Client: My target is a GIY-YIG domain-containing protein from Eubacteriales: MDRARKKELLQQFKEMKPEMGVYMFKSINTNTVYLGCDKNIKATINGDRFKLNSKNHRCKKLQKDWNENKEENFEIKMVEVLPYDKDESKVDYSEDLKILLEICKDRFIEENVEEI

My starting antibody Fv, with its heavy (HC) and light (LC) chains each numbered sequentially, is: VH: EVQLVESGGGLVQPGGSLRLSCAASGFNISGHALNWVRQAPGKGLEWVGEIKKDGNDETTHYAESVKGRFTISRDDSKNSLYLQMNSLKTEDTAVYYCARGPNWFAGLRIQPGKRNPWGQGTTVTVSS VL: DIVMTQTPLSLSVTPGQPASISCKSSQSLLDDRGINLLNWVLQKPGQSPQRLIYEGSNRGSGVPDRFSGSGSGTDFTLKISRVEAEDVGVYYCMQDYDLLTFGQGTKLEIK

Computed backbone of the complex, before any changes:
């Protein structure tokens, strides 16, 4: 097994059943929330932090708030974790994650928190 | 703001029929379990029935006192819940409330939020 | 059916004093995720019910922090740290573990 193939298999094992679901960056000062969903919440949150610190995040409203009010103004966490199906042949959860995201958005709408 | 507004109450004779409506605003009823609860004059709260939808699976459950006489339905496109009441009895006299339950998705119970889940009530009087 | 038993059924309290209401269920209300599916509901005179506490201890929107819920499994308590005149009404415990069932209610009055 060559080095490139071994690295590919190790990456697959590391990503096997990471926590998937809905995550947030909620701003205290602006009463706004940035919501997303992903099959690997922890990696996505870390990647978003890196982009925000590098002034390269795709959400301009989030980037502006991050620059002005800094990380300590945010509550950053998992909102809901979607369990993996017992049928291990199911590998595509993209539609389930989108539905769960929409359900979680309704919670913030009810609390008068603006989604960005 | 989250609101549930019941309507369709009134005076009806024993053996009659009445249809109650519950209009929701500020949230989508799709995916929520929804309940009817009633309160007879001077009495406590009594559960009447539930309609629950998890994906395409829609189920209803009823209190024994109303089984076979009451039917719960929903219309997600109108964001509304309904209670068809047939063969009404004097003991069905009550204020009827609709109440929002949790979302259900992929077997998860998801809390719908911190807002009050109760409607305002509509009065049904069954009297000869 | 899950039976919910409240005590006391009536409570008369001097303003500013604490109040405590007990609720017992005929079976555990603790779900597989460790969440107690127990609610406290207040009905003020002439008004519709309003949720005070959900999932055992979480306050609903706009509910003052003088209200607290505690307990687990089959034994639950609602506490009001300082009763105010606006707290008058009937308090119900309600389980939503399996359908809905209610306690008998506790009428709170001001002395």
């Amino acid at each position: 097994m060559d080095r490139a193939r071994k690295k590919e298999l190790l990456q697959q094992f590391k990503e096997m059943k990471p926590e998937m679901g809905v995550y947030m960056f909620k701003s205290i000062n602006t009463n706004t929330v940035y919501l997303g969903c992903d099959k690997n919440i922890k990696a996505t949150i870390n990647g978003d932090r890196f982009k925000l610190n590098s002034k390269n995040h795709r959400c301009k409203k989030l980037q502006k708030d991050w620059n002005e009010n800094k990380e300590e103004n945010f509550e950053i966490k998992m909102v809901e974790v979607l369990p993996y199906d017992k049928d291990e042949s199911k590998v595509d959860y993209s539609e389930d994650l989108k539905i769960l995201l929409e359900i979680c958005k309704d919670r913030f709408i009810e609390e008068n928190v603006e989604e960005i | 703001e989250v609101q549930l507004v019941e309507s369709g109450g009134g005076l009806v004779q024993p053996g009659g029929s009445l249809r109650l409506s519950c209009a929701a605003s500020g949230f989508n009823i799709s995916g929520h379990a929804l309940n009817w609860v009633r309160q007879a004059p001077g009495k406590g709260l009594e559960w009447v029935g539930e309609i629950k939808k998890d994906g395409n699976d829609e189920t209803t459950h009823y209190a024994e006192s109303v089984k076979g006489r009451f039917t719960i339905s929903r219309d997600d496109s109108k964001n509304s819940l309904y209670l068809q009441m047939n063969s009404l009895k004097t003991e069905d006299t009550a204020v009827y409330y609709c109440a929002r339950g949790p979302n259900w998705f992929a077997g998860l119970r998801i809390q719908p939020g911190k807002r009050n889940p109760w409607g305002q009530g509509t009065t049904v009087t069954v009297s000869s | 059916d899950i039976v919910m038993t409240q005590t006391p059924l009536s409570l008369s309290v001097t303003p500013g004093q604490p109040a405590s209401i007990s609720c017992k269920s005929s079976q555990s209300l603790l779900d597989d995720r460790g969440i107690n599916l127990l609610n406290w509901v207040l009905q003020k005179p002439g008004q519709s019910p309003q949720r005070l506490i959900y999932e055992g201890s979480n306050r609903g929107s706009g509910v003052p922090d003088r209200f607290s819920g505690s307990g687990s499994g089959t034994d639950f308590t609602l506490k009001i740290s300082r009763v105010e005149a606006e707290d008058v009404g009937v308090y119900y415990c309600m389980q939503d573990y399996d359908l809905l069932t209610f306690g008998q209610g506790t009428k709170l009055e001001i002395k």

Consultant: Every structure and outcome here is a computed prediction rather than a measurement.

Client: Is the HC F105I mutant worth synthesizing if my goal is tighter binding?

Consultant: Probably not; predicted binding looks unchanged. HC F105, in CDR-H3, rests against D96, I99, L100 and I103 on a target helix. Isoleucine keeps the first three contacts but loses target I103, as does HC I110. It seems to cover enough of this largely hydrophobic patch to substitute for the ring. The starting design remains the reference, meaning the best design so far, on which each mutant is built.

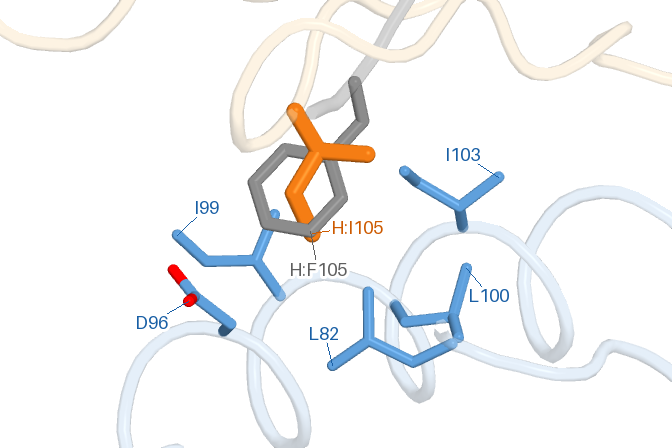
HC F105I beside target L82, D96, I99, L100 and I103, with the old side chain gray, the new one orange and target residues blue. Only one of the repeated predictions is pictured each time, with dashes for its possible hydrogen bonds; the text counts only contacts that most of the models share.

Client: Is binding better after HC I110L, or not?

Consultant: Better, yes, in the predictions. Isoleucine at this CDR-H3 position touches target L100 and I103. Leucine keeps both and also reaches E80 on a target strand, while neighboring HC Q111 gains a backbone hydrogen bond to that glutamate. Packing is lost between HC N103 and target I103, and between HC R115 and target E110. The two side chains are the same size, so the benefit probably comes from shape: leucine branches farther from the backbone, which may help it fit between helix and strand. This mutant becomes the reference.

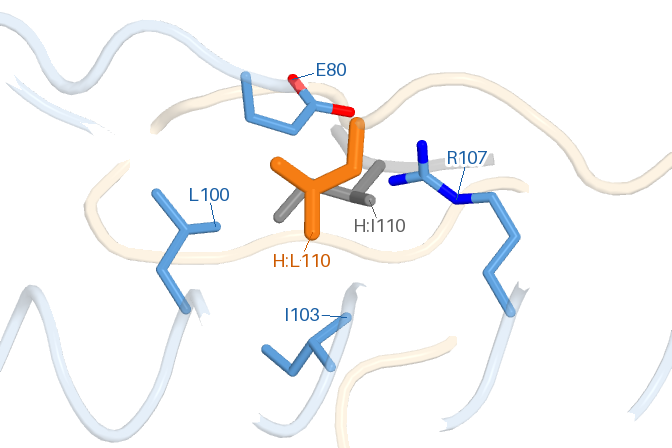
HC I110L with target E80, L100, I103 and R107.

Client: How does HC G26I+N103Y stack up against the reference on binding?

Consultant: Far behind it, as modelled. HC G26 in CDR-H1 only grazes target E110, and HC N103 in CDR-H3 only grazes target I103. The mutant cannot be placed reliably on the target, so there are no new contacts to interpret. Larger side chains might crowd the interface or reshape a loop, but I can't assign the loss to either change. Neither is kept.

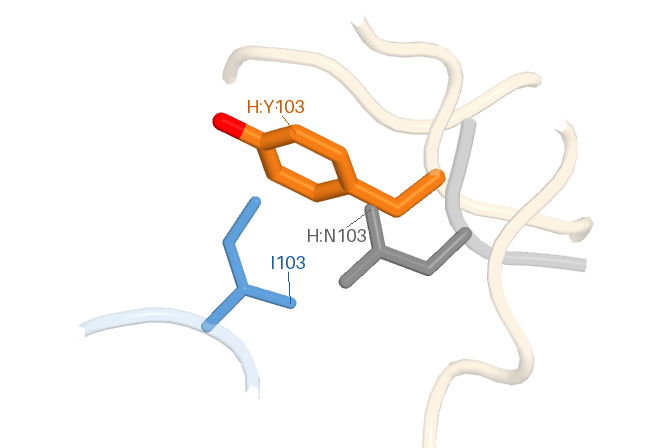
The HC N103Y change with target I103.

Client: My colleague thinks HC F105Y+L108M binds more poorly than the reference. Is that true?

Consultant: No, predicted binding is comparable. Tyrosine keeps an aromatic ring at HC 105 and adds a hydrogen bond to target D96, still touching target D96, I99 and I103 but losing L100. Farther along CDR-H3, HC L108 touches only target P83, whereas the flexible methionine spreads across target V81, L82, P83 and L100. The added contacts bring no net gain; the changes may each be neutral or may offset one another. The reference stays as it is.

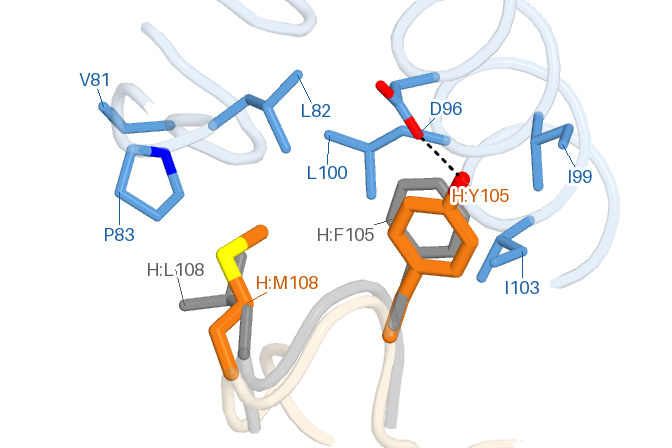
HC F105Y+L108M with target V81, L82, P83, D96, I99, L100 and I103.

Client: Would HC F105M+L110N be worth making for tighter binding?

Consultant: No, it is predicted to bind far worse. In the reference, HC F105 and L110 both lie against target L100 and I103, forming a shared hydrophobic contact. The mutant has no dependable bound arrangement. Methionine gives up the flat, rigid ring, and asparagine brings a polar amide that is costly to bury against nonpolar side chains. Either could be damaging, and this pair doesn't separate them. Both are dropped.

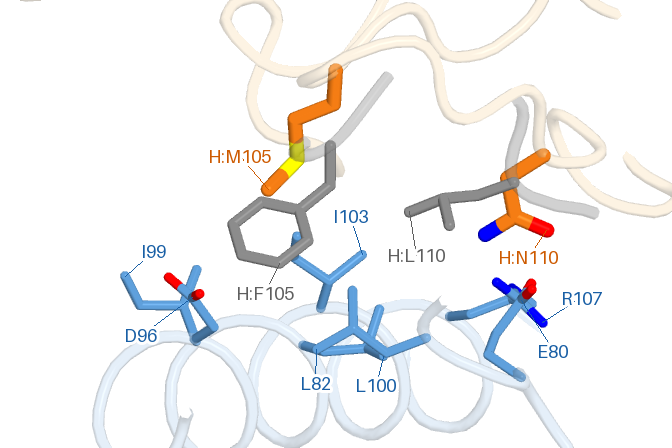
HC F105M+L110N, laid onto the reference's pose, with target E80, L82, D96, I99, L100, I103 and R107.

Client: Does HC I'd like to compare, L110R, improve binding or not?

Consultant: It doesn't; computed binding is far worse. HC L110 nestles against target E80, L100 and I103, and with arginine there the model finds no convincing complex. A salt bridge to target E80 might look attractive, but the charge would also have to sit beside two hydrophobic residues, with target R107 nearby. I infer that this site prefers a nonpolar side chain. Leucine stays.

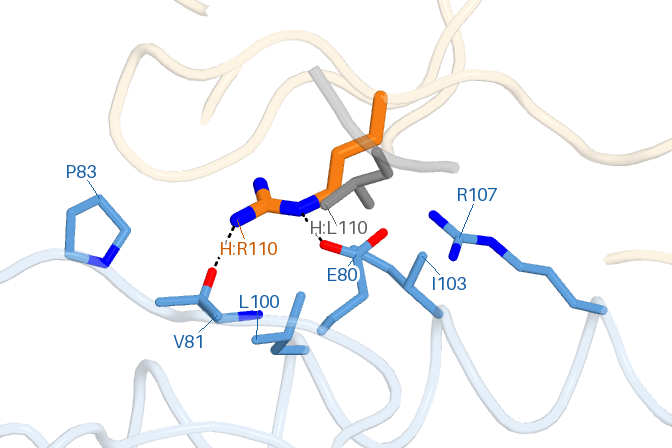
HC L110R with target E80, V81, P83, L100, I103 and R107.

Client: Where does HC G26Y+A106L stand against the reference?

Consultant: Ahead of it in predicted binding. HC A106, in CDR-H3, makes no lasting contact, while the longer leucine reaches target D96, extending the surface covered beside HC F105. At HC 26, glycine brushes target E110 and tyrosine has no consistent partner on the target. HC R115 also regains its packing against target E110. The leucine offers the more direct explanation, but the tyrosine could act indirectly, and neither change is tested alone. Both go into the new reference.

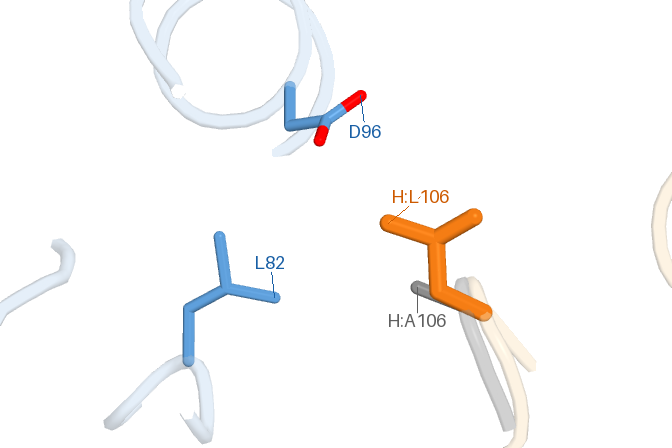
The HC A106L change with target L82 and D96.

Client: My colleague expects HC L106Y to weaken binding. What is your opinion?

Consultant: The predictions side with your colleague, by a large margin. HC L106 leans on target D96, whereas tyrosine makes no stable contact with the target. Its long, rigid ring may not fit where leucine does, although one lost contact doesn't fully explain so large a drop. Extra bulk alone doesn't appear to help here, and the reference keeps leucine.

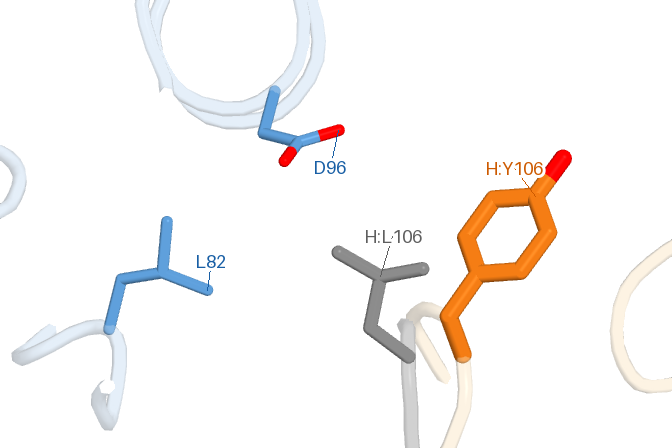
HC L106Y with target L82 and D96.

Client: If I want tighter binding, should I synthesize HC F105L?

Consultant: No, it is expected to bind far worse. Leucine holds on to target I99 and L100 and picks up target L82, but gives up the ring's contacts with target D96 and I103. Elsewhere, HC N103 now touches target I103, and HC R115 stops packing against target E110. The ring probably spans this helix face better than leucine can. Aromaticity isn't strictly required, since isoleucine scores level in the starting background. Both isoleucine and tyrosine keep the target D96 contact, which may be the distinction. Phenylalanine stays.

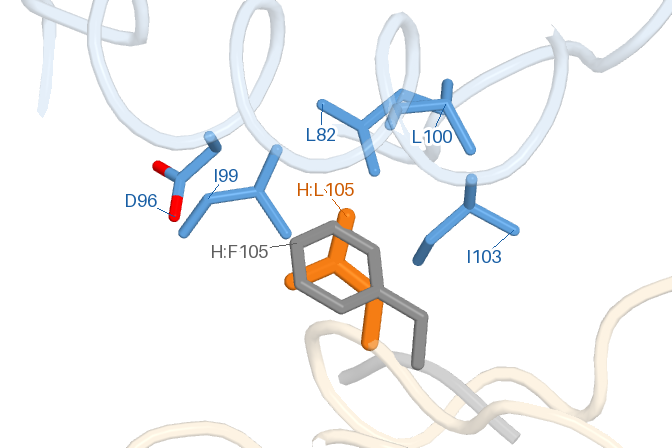
HC F105L with target L82, D96, I99, L100 and I103.

Client: Is binding any better with HC R100S?

Consultant: No, it's far worse in the model. HC R100, at the base of CDR-H3, forms a salt bridge with target E110. Serine is short and uncharged, and no longer engages the target. Framework residue HC V2 also loses its contact with target E110, while HC F27 gains one. That replacement packing apparently can't make up for the missing charge pair, so arginine is retained.

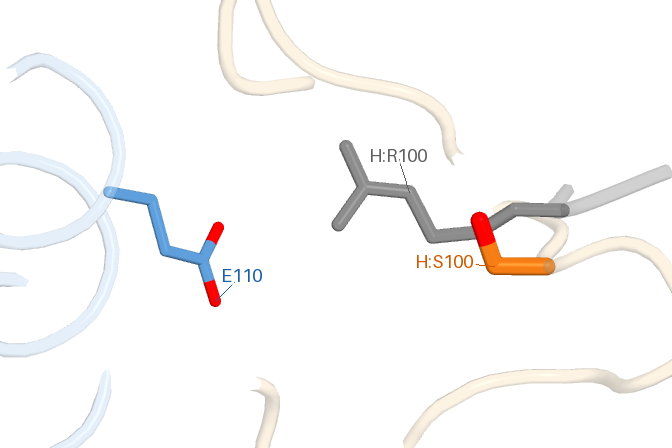
HC R100S with target E110.

Client: How does HC G113S compare with the reference?

Consultant: It comes out ahead on predicted binding. HC G113, in CDR-H3, only skims target R107, E110 and E111. Serine settles against target R107 and E111 and forms hydrogen bonds to both glutamates. A small polar side chain seems well suited to this charged stretch of helix, since it can donate a hydrogen bond while needing little room. Replacing glycine may also steady the loop. This mutant is now the reference.

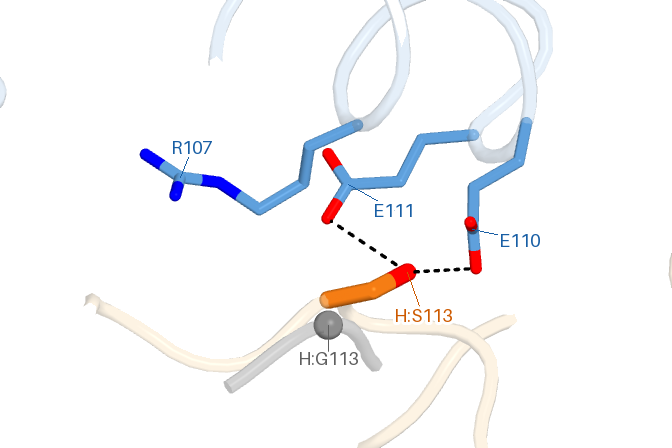
HC G113S with target R107, E110 and E111.

Client: Is it true, as my colleague thinks, that HC S113R binds more poorly than the reference?

Consultant: Yes, the prediction agrees. Arginine makes a salt bridge with target E110, but it also brings its positive charge close to target R107. Serine's contacts with target E111 disappear, along with the backbone hydrogen bond from HC K114 to that residue. Repulsion and the lost bonds probably outweigh the new charge pair, which is why a charged change has to be judged against all its neighbors. Serine stays.

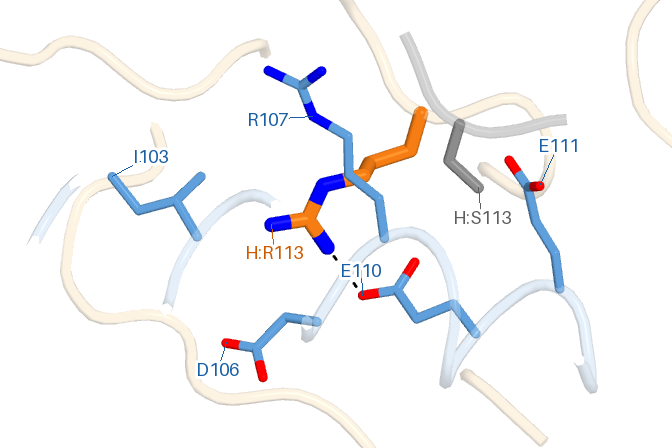
HC S113R with target I103, D106, R107, E110 and E111.

Client: Is HC N103L+S113N worth synthesizing for a tighter binder?

Consultant: No, its predicted binding is worse. Leucine at HC 103 turns a marginal contact with target I103 into proper packing. Asparagine at HC 113 touches and hydrogen bonds to target E110, but lacks serine's contacts with target R107 and E111. Losing target E111 is a plausible cause, as it also happens with HC S113R, though the leucine could contribute. Neither change is carried forward.

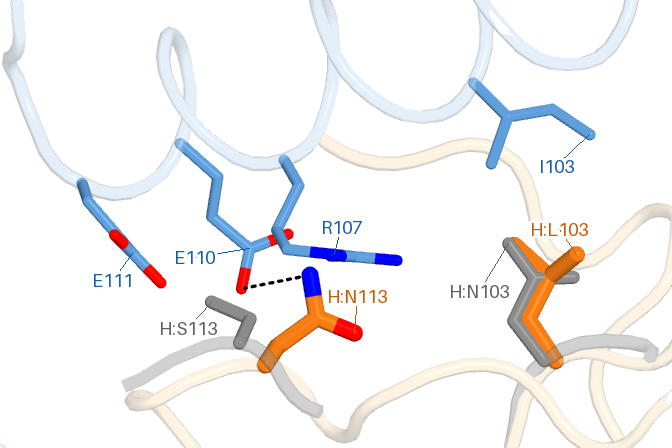
HC N103L+S113N with target I103, R107, E110 and E111.

Client: After HC K53Q, is binding better or not?

Consultant: Not better; it is modelled as about the same. HC 53 is in CDR-H2, and neither lysine nor glutamine makes a persistent contact with the target. Removing a positive charge outside the contact surface seems to matter little here. The reference is unchanged.

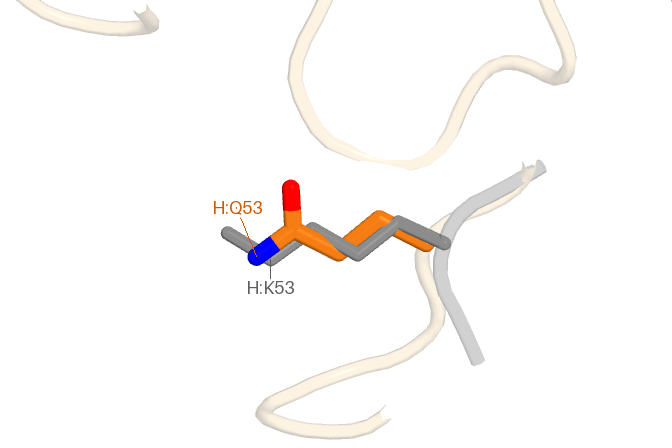
HC K53Q, with no target residue close enough to be drawn.

Client: How does HC R100K+F105L stack up against the reference?

Consultant: Far behind it, by prediction. Lysine preserves the salt bridge from HC 100 to target E110. Leucine at HC 105 touches only target I99 and L100, again losing target D96 and I103. HC F105L alone causes a large predicted drop, so it could account for this one, and whether lysine can replace arginine remains open. The pair is not kept.

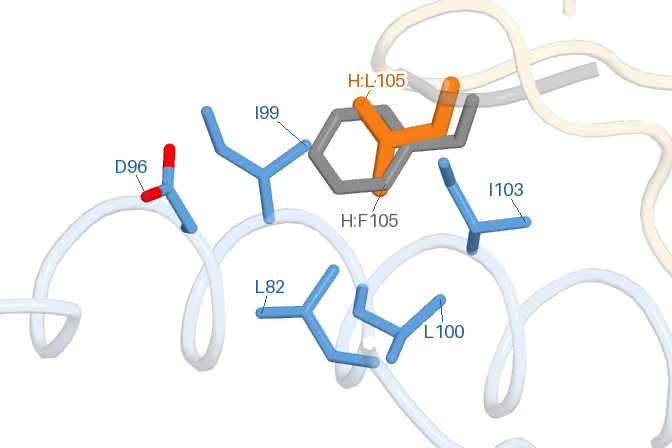
The HC F105L change with target L82, D96, I99, L100 and I103.

Client: Which design is best overall?

Consultant: The one carrying HC G26Y+A106L+I110L+G113S, with the LC unchanged. It is predicted to bind far better than the start, and its interface is modelled with confidence. Its sequence is: VH: EVQLVESGGGLVQPGGSLRLSCAASYFNISGHALNWVRQAPGKGLEWVGEIKKDGNDETTHYAESVKGRFTISRDDSKNSLYLQMNSLKTEDTAVYYCARGPNWFLGLRLQPSKRNPWGQGTTVTVSS VL: DIVMTQTPLSLSVTPGQPASISCKSSQSLLDDRGINLLNWVLQKPGQSPQRLIYEGSNRGSGVPDRFSGSGSGTDFTLKISRVEAEDVGVYYCMQDYDLLTFGQGTKLEIK

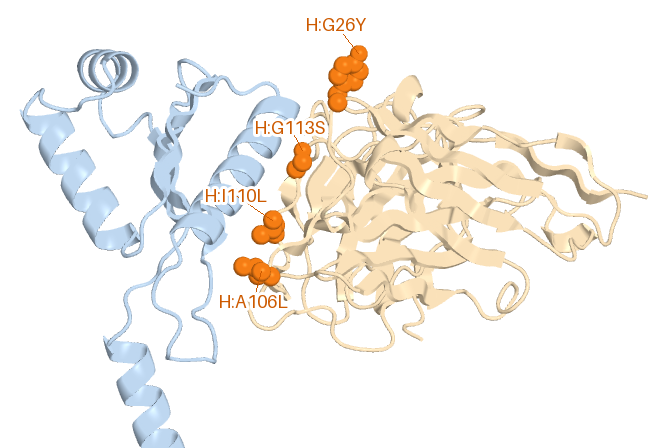
The whole final complex, with the target pale blue, the binder pale orange and the side chains that differ from the start as orange spheres.

Client: What does this target want from a binder?

Consultant: The predictions favor a CDR-H3 that covers two neighboring patches. The first is largely hydrophobic and appears sensitive to shape. It suits phenylalanine at HC 105, spanning target D96, I99, L100 and I103, and leucine at HC 110, bridging target E80, L100 and I103 while the HC Q111 backbone bonds to target E80 and R107. Leucine at HC 106 adds contact with target D96, though its gain is seen only together with HC G26Y.

The second patch is charged. There the predictions favor arginine at HC 100, paired with target E110, and a small hydrogen-bonding serine at HC 113, reaching target E110 and E111. HC V2, K114 and R115 add support around those glutamates.

They disfavor leucine at HC 105, tyrosine at HC 106, arginine at HC 110 or 113, and removing the positive charge at HC 100. Asparagine at HC 110 or 113 and larger residues at HC 103 are also suspect, but appear only in paired changes. An extra contact is no guarantee of better predicted binding, especially when it displaces an existing one.